Engineer: The target is a Cupin 2 conserved barrel domain-containing protein from Actinomycetes, possibly just one domain of it: MDAPSASAAVAAAAPAARMDLPLFREIPGHHAPTPFYLTDDMYGGLCLELAGGELSDKVGKPVADPHTHECPEIYLLLSPNPGGGVIEVVADGRHHTLTSPATFFIPAGTVHHFVTRKAEPGTYCLGLLLTGSTQR

The starting minibinder, our first template, is: KKKFIRVDLTIEIDLDDDDDDDDDDVIIITYTIEVEIDFDDDDDDGDVNYVNVNVNVDVEGDNVDPKLVKAINAVAEVLARFVVRMAIAANQ

Folding the sequences together gives this model.
């Protein structure tokens, strides 16, 4: 069982990337417009989206109500220092504590949200939405 | 003054909602992002002389089509920019 090997070189520091990013969008269940860094219509079609705001002013303040997506989502928790971000993810009523750097997979149709427990400045929980994936 | 940061992220994607398919519909993506930053030593603000970024993406799985590979690479670029900004912020 061999996957195609992909080696990405991020050598072009100035490709024609969207320099006006992030793009802010309203998402159902979210309390404020959400910054998107990748949208599925970029580059002739990406089959995914990447979004998420900075969390340092959100401790104890969920950015969204519990909600679902028709596609899977992966949380990517990043912070300038290891352990600088801590979130509690609630997925299907179960609680999971993530400490940066961390990833967490959320299947399509799973009721989920998270609450920030610690966030130094520069902490993000990025949602990677797999919009090209089969639902159900 | 030079600072080197390496970040490894592994993402496992199980695309089969039936969950009884054990025939390797799992895709595993490993991002390795290495950033070298040379800071200007003539001030305290962390001005940067240059940034070198090396990104490696390893994809394991049977059903990885080229559109997904393109998307995986676009994610790598965004993550690299985040790691660079994080490395700069950590030096201050």
């Amino acid at each position: 069982m061999d996957a195609p090997s992909a080696s990405a070189a991020v050598a072009a520091a100035a490709p024609a990337a969207r320099m006006d990013l992030p793009l802010f969008r309203e998402i159902p269940g979210h309390h404020a417009p959400t910054p998107f860094y990748l949208t599925d219509d970029m580059y002739g079609g990406l089959c995914l989206e990447l979004a998420g705001g900075e969390l340092s002013d959100k401790v104890g303040k969920p950015v969204a109500d519990p909600h679902t997506h028709e596609c899977p989502e992966i949380y990517l928790l990043l912070s300038p220092n290891p352990g600088g971000g801590v979130i509690e993810v609630v997925a299907d009523g179960r609680h999971h504590t993530l400490t940066s750097p961390a990833t967490f997979f959320i299947p399509a149709g799973t009721v989920h949200h998270f609450v920030t427990r610690k966030a130094e400045p520069g902490t993000y929980c990025l949602g990677l939405l797999l919009t090209g994936s089969t639902q159900r | 003054k030079k600072k080197f940061i390496r970040v490894d992220l592994t993402i496992e994607i199980d695309l089969d909602d039936d969950d009884d398919d054990d025939d390797d519909d799992v895709i595993i993506i490993t991002y390795t992002i290495e950033v070298e930053i040379d800071f200007d030593d003539d001030d305290d603000d962390g001005d940067v002389n240059y940034v070198n970024v090396n990104v490696n993406v390893d994809v394991e799985g049977d059903n990885v089509d080229p559109k997904l590979v393109k998307a995986i690479n676009a994610v790598a670029e965004v993550l690299a920019r985040f790691v660079v900004r994080m490395a700069i912020a950590a030096n201050q």

Where do they meet?

Analyst: On a largely hydrophobic surface of target strands and loops. On the binder's first strand, Leu9, Ile11 and Ile13 cover target Ile74, Leu76, Leu78, Thr103 and Leu130. Along the binder's helix, Ala71, Ala74, Val75 and Val78 lie against a patch including target Leu38, Leu46, Leu48 and Leu50, with Lys70 before them and Phe82 and Met86 beyond. Every structure and every gain, loss or tie here is a computational estimate.

Engineer: Does putting phenylalanine in place of the binder's Leu9, methionine in place of Ile13 and serine in place of Asp58 disrupt association?

Analyst: No, predicted association is essentially unaffected. Phe9 adds target Leu76 to the leucine's contacts, Met13 loses target Ile74, and position 58 has no lasting contact either way. The binder shifts, giving up a backbone hydrogen bond to target Thr103. Gains and losses may cancel.

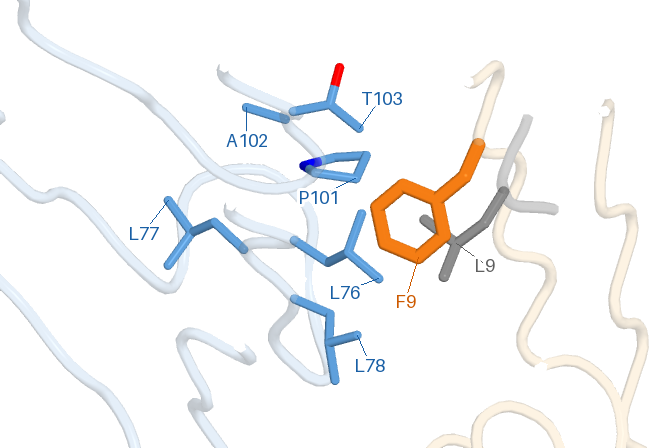
Phenylalanine in place of Leu9 near target Leu76, Leu78 and Thr103, with the old side chain gray, the new one orange and target residues blue. Here and below, any dashes link polar atoms that lie close in one sampled model; the text follows the consensus of the predictions, so the two can differ.

Engineer: Does arginine in place of Val57, with leucine in place of Ala74 and glycine in place of Ala90, reduce binding?

Analyst: No, predicted binding holds. Leu74 keeps target Leu38 and Leu46 and also reaches Tyr43, while Arg57 and Gly90 make no persistent contact. The binder moves, and its Lys70 and Ala71 leave target Leu46, perhaps offsetting the extra packing.

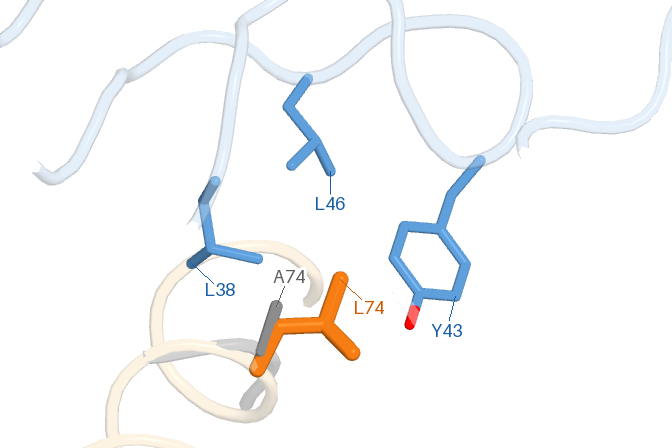
Leucine in place of Ala74, with target Leu38, Tyr43 and Leu46.

Engineer: Should I expect alanine in place of Lys70 to boost binding?

Analyst: No, expect no change. The lysine hydrogen-bonds to the backbone of target Tyr43 and Gly45 and rests on Leu46. Alanine only grazes Leu46, and the pose shifts. Those bonds seem dispensable, possibly because water serves the loop equally well.

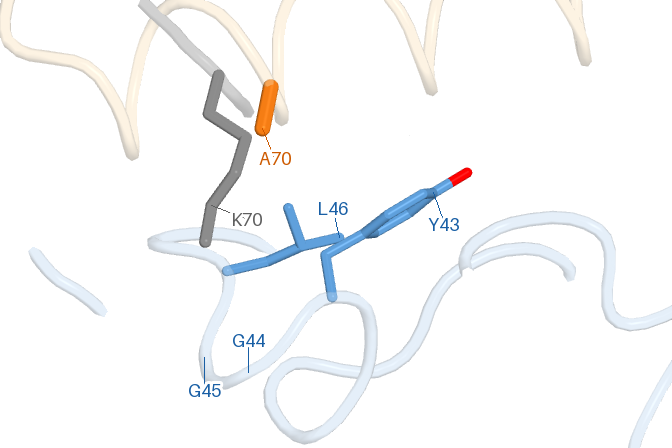
Alanine in place of Lys70, beside the target loop from Tyr43 to Leu46.

Engineer: Would valine in place of Leu9, proline in place of Ala76 and glycine in place of Glu77 strengthen the grip?

Analyst: No, the predicted grip is far weaker, with no reliable placement on the target. Valine shortens a side chain that reached target Leu78 and Thr103. The other two positions had little target contact, but proline and glycine both destabilize helices. Damage to the helix is plausible, though the three effects can't be separated.

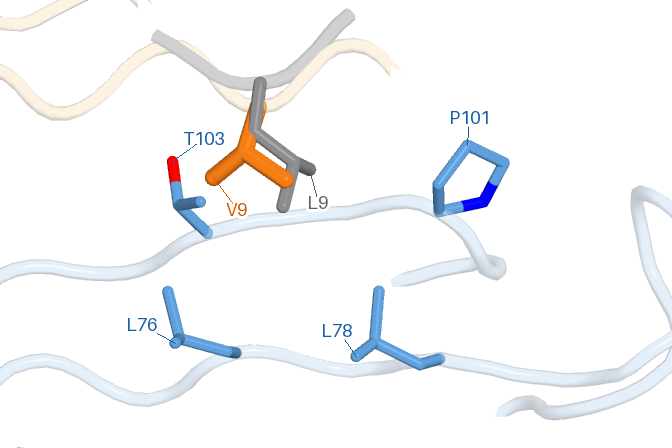
Valine in place of Leu9, with target Leu76, Leu78, Pro101 and Thr103.

Engineer: How should the mutant with aspartate in place of Phe82 rank against the template?

Analyst: Far below it in predicted binding, without a trustworthy pose. Phe82 nestles against target Tyr37, Tyr124 and Leu126. Aspartate probably both removes that packing and forces a charge into nonpolar surroundings, where shedding water is costly.

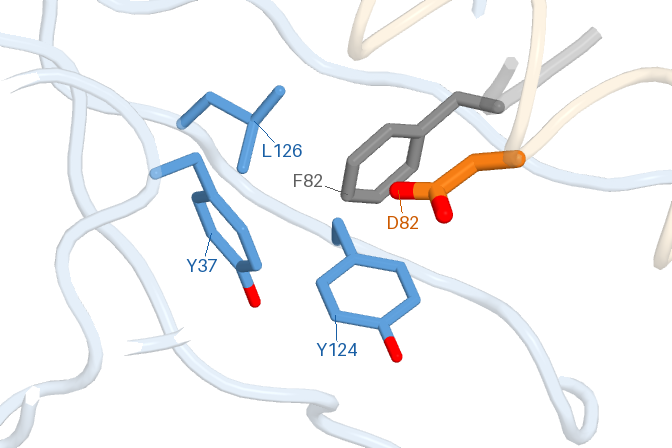
Aspartate in place of Phe82, overlaid on the template's pose, with target Tyr37, Tyr124 and Leu126.

Engineer: Does proline in place of Leu9, together with glutamate in place of Ile13 and asparagine in place of Ala74, disrupt association?

Analyst: Yes, predicted association is severely disrupted, and no dependable arrangement emerges. Proline removes a backbone hydrogen-bond donor from the strand, glutamate brings charge toward target Ile74 and Leu130, and asparagine puts a polar group where alanine met target Leu38 and Leu46. Any or all could be responsible.

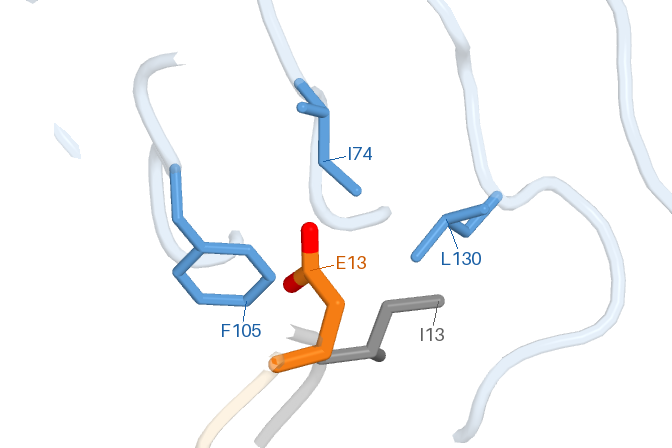
Glutamate in place of Ile13, overlaid on the template's pose, with target Ile74, Phe105 and Leu130.

Engineer: Does glutamine in place of Glu77 reduce binding?

Analyst: No, it increases predicted binding, and this mutant becomes the template. Glu77 only brushed target Pro15 and Tyr43, and Gln77 has no lasting contact. However, binder Arg81 and Arg85 now form salt bridges with target Asp20. Removing a nearby negative charge may free the arginines or ease repulsion from that aspartate.

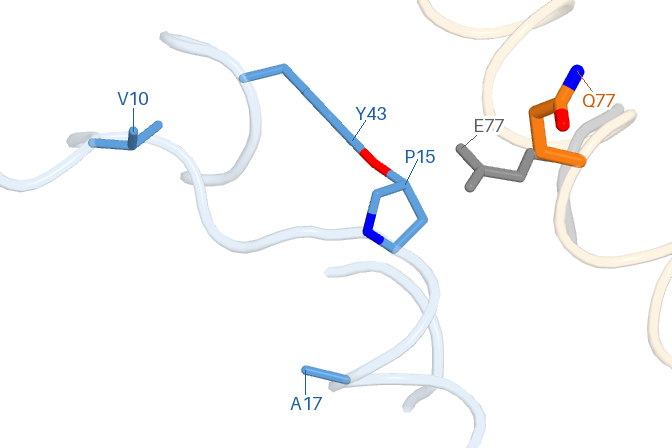
Glutamine in place of Glu77, with target Val10, Pro15, Ala17 and Tyr43.

Engineer: Should I expect isoleucine in place of Val64 to boost binding?

Analyst: No, expect much the same binding. Neither side chain at this binder loop position stays in touch with the target, so the extra carbon presumably adds nothing.

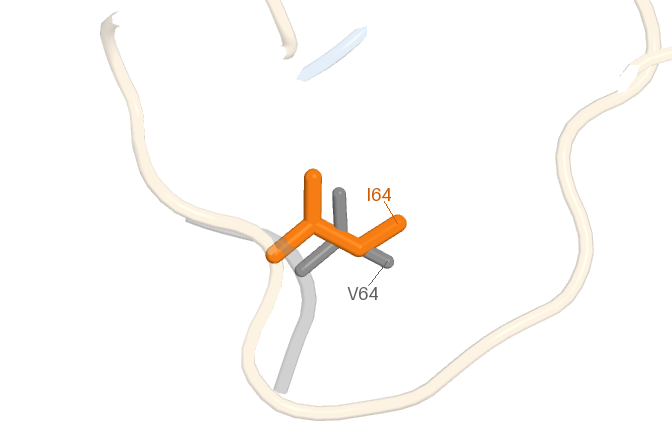
Isoleucine in place of Val64, with no target residue close enough to draw.

Engineer: Would arginine in place of Lys70 strengthen the grip?

Analyst: No, predicted binding stays roughly where it was. Arginine keeps the hydrogen bond to target Gly45 but loses the one to Tyr43 and the packing on Leu46. As with alanine, those losses seem to matter little.

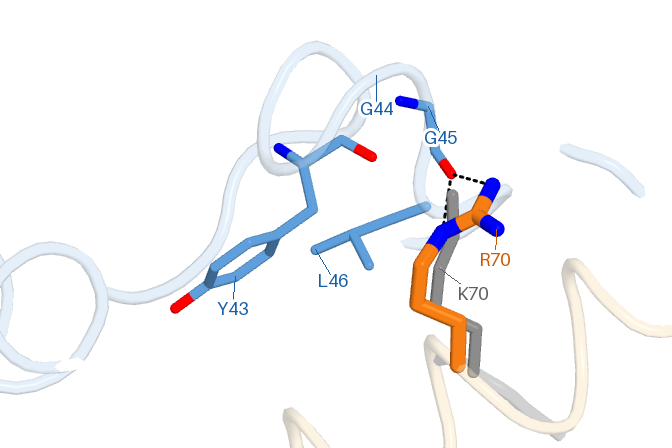
Arginine in place of Lys70, with target Tyr43, Gly44, Gly45 and Leu46.

Engineer: How should a mutant with histidine in place of Arg81, isoleucine in place of Phe82 and threonine in place of Met86 rank?

Analyst: Above the template in predicted binding, so all three mutations carry forward. His81 gives up target Met19 and the Asp20 salt bridge. Ile82 retains the phenylalanine's partners, so an aromatic ring appears unnecessary. Thr86 loses target Leu78 but packs against Gly122 and hydrogen-bonds to its backbone.

The binder also resettles. Its Ile5 and Ala90 meet target Pro80 and its Ala89 meets target Pro121, while its Leu9 and Ile11 lose contacts. The new seating may explain the gain, but this mutant can't credit any single mutation.

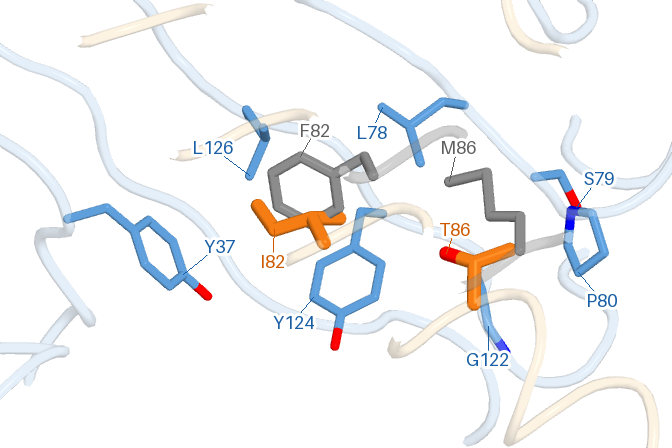
Threonine in place of Met86 and isoleucine in place of Phe82, with target Tyr37, Pro80, Gly122, Tyr124 and Leu126.

Engineer: Does leucine in place of Glu60 disrupt association?

Analyst: No, modelled association is about the same. Neither residue engages the target consistently. Binder Leu9 regains target Thr103, without evident benefit.

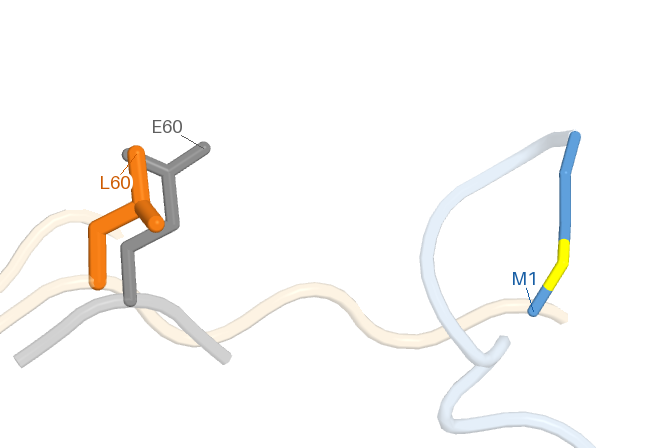
Leucine in place of Glu60, with target Met1.

Engineer: Does glutamine in place of Val57, with phenylalanine in place of Asp58 and tyrosine in place of Ala71, reduce binding?

Analyst: Yes, it sharply reduces predicted binding, leaving the pose uncertain. Positions 57 and 58 had no regular target contact, whereas Ala71 sat against target Leu46 and Leu48. Tyrosine may be too bulky there, although the other mutations could disturb the binder's fold.

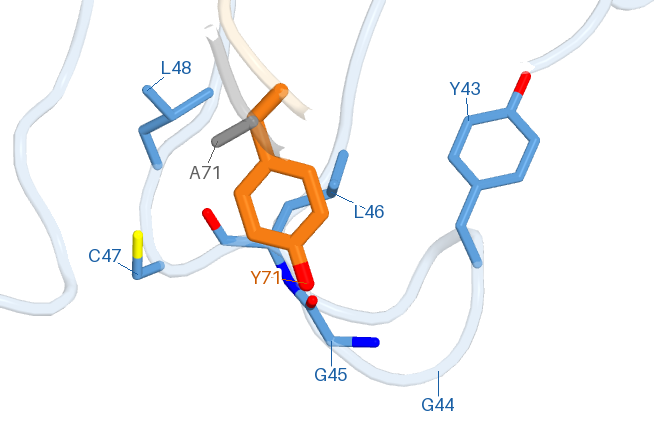
Tyrosine in place of Ala71, overlaid on the template's pose, with target Leu46, Cys47 and Leu48.

Engineer: Should I expect isoleucine in place of Val59 to boost binding?

Analyst: No, expect no real difference. Both residues lack sustained target contact. Binder Leu9 again picks up target Thr103, which seems insufficient by itself.

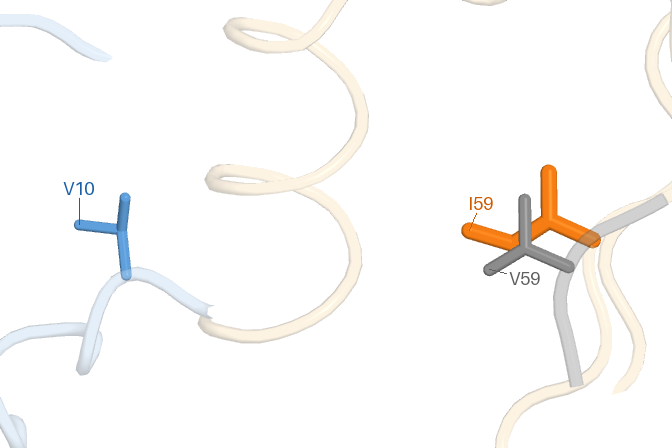
Isoleucine in place of Val59, with target Val10.

Engineer: Would glutamine in place of Lys70 strengthen the grip?

Analyst: No, the predicted grip hardly changes. Glutamine lies against target Tyr43 and Leu46 without the lysine's hydrogen bonds. Binder Lys67 takes over the bond to target Gly45, while binder Ile13 loses target Leu130. Position 70 apparently needs no positive charge.

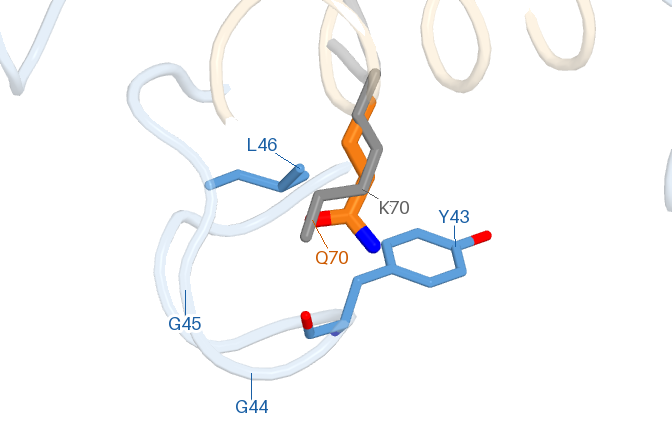
Glutamine in place of Lys70, with target Tyr43, Gly44, Gly45 and Leu46.

Engineer: How should the mutant with glutamine in place of Thr10 rank?

Analyst: Level with the template in predicted binding. Both residues make a backbone hydrogen bond to target Thr103, which probably explains why the side chain matters little. Binder His81 gains target Met19 to no clear effect.

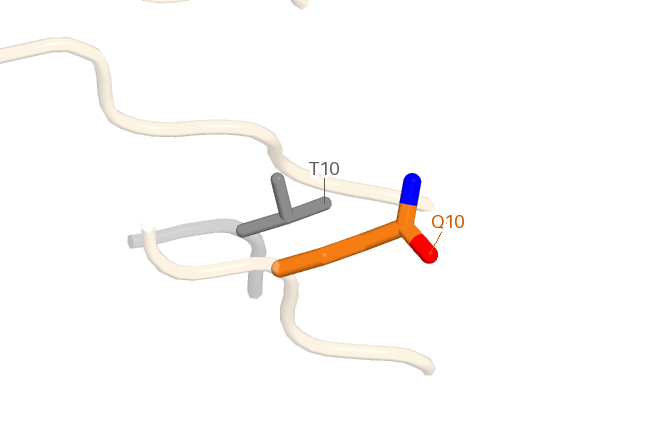
Glutamine in place of Thr10, with no target residue close enough to draw.

Engineer: Does methionine in place of Thr86 disrupt association?

Analyst: No, predicted association is promoted, and the mutation is kept. The restored methionine holds target Ser79, Pro80 and Gly122 and reaches Leu78 again. Binder Leu9 now packs against target Leu76, Leu78 and Thr103. The hydrogen bonds to target Gly122 and Thr103 disappear, so fuller nonpolar packing seems to outweigh them. This suggests the earlier triple mutant owed its gain to His81, Ile82 or both.

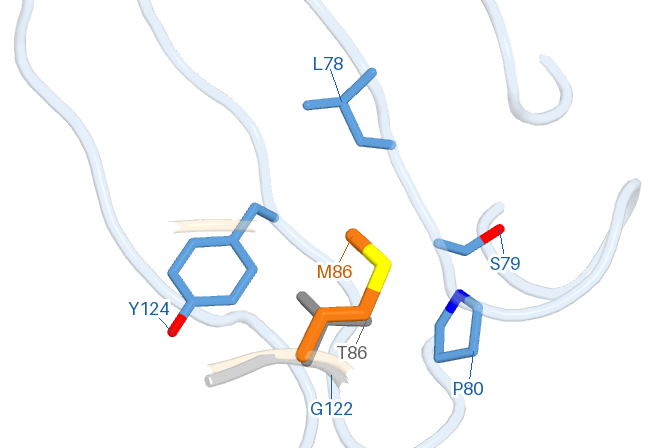
Methionine in place of Thr86, with target Leu78, Ser79, Pro80, Gly122 and Tyr124.

Engineer: Which design comes out best?

Analyst: That last mutant, which differs from the start by Gln77, His81 and Ile82. Its predicted binding is far better, and its interface is modelled with confidence: KKKFIRVDLTIEIDLDDDDDDDDDDVIIITYTIEVEIDFDDDDDDGDVNYVNVNVNVDVEGDNVDPKLVKAINAVAQVLAHIVVRMAIAANQ

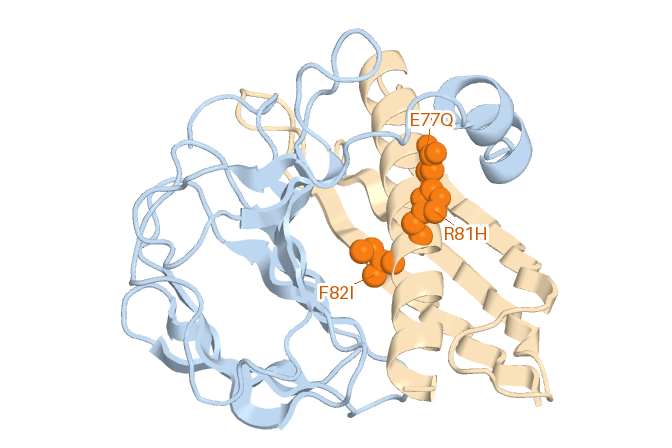
The whole final complex, with the target pale blue, the binder pale orange and side chains that differ from the start as orange spheres.

Engineer: So what does this target want?

Analyst: The predictions favor broad nonpolar coverage. On the binder's strand, that means hydrophobic residues at 9, 11 and 13, against target Leu76, Leu78, Leu128 and Leu130. On the helix, they favor small nonpolar residues at 71, 75 and 78 over the target's leucine patch, with alanine or perhaps leucine at 74. Position 82 wants a hydrophobic side chain against target Tyr37 and Tyr124, best seen as Ile82 paired with His81. Methionine is preferred to threonine at 86, and neutral glutamine to glutamate at 77. Binder Ile5, Ala89 and Ala90 extend the interface over target Pro80 and Pro121.

Position 70 is tolerant, and the mutations at 10, 59, 60 and 64 offer no predicted gain. Avoid aspartate at 82. On less certain evidence from combined mutations, also avoid proline in the strand, proline or glycine mid-helix, polar groups at 13 and 74, and bulk at 71.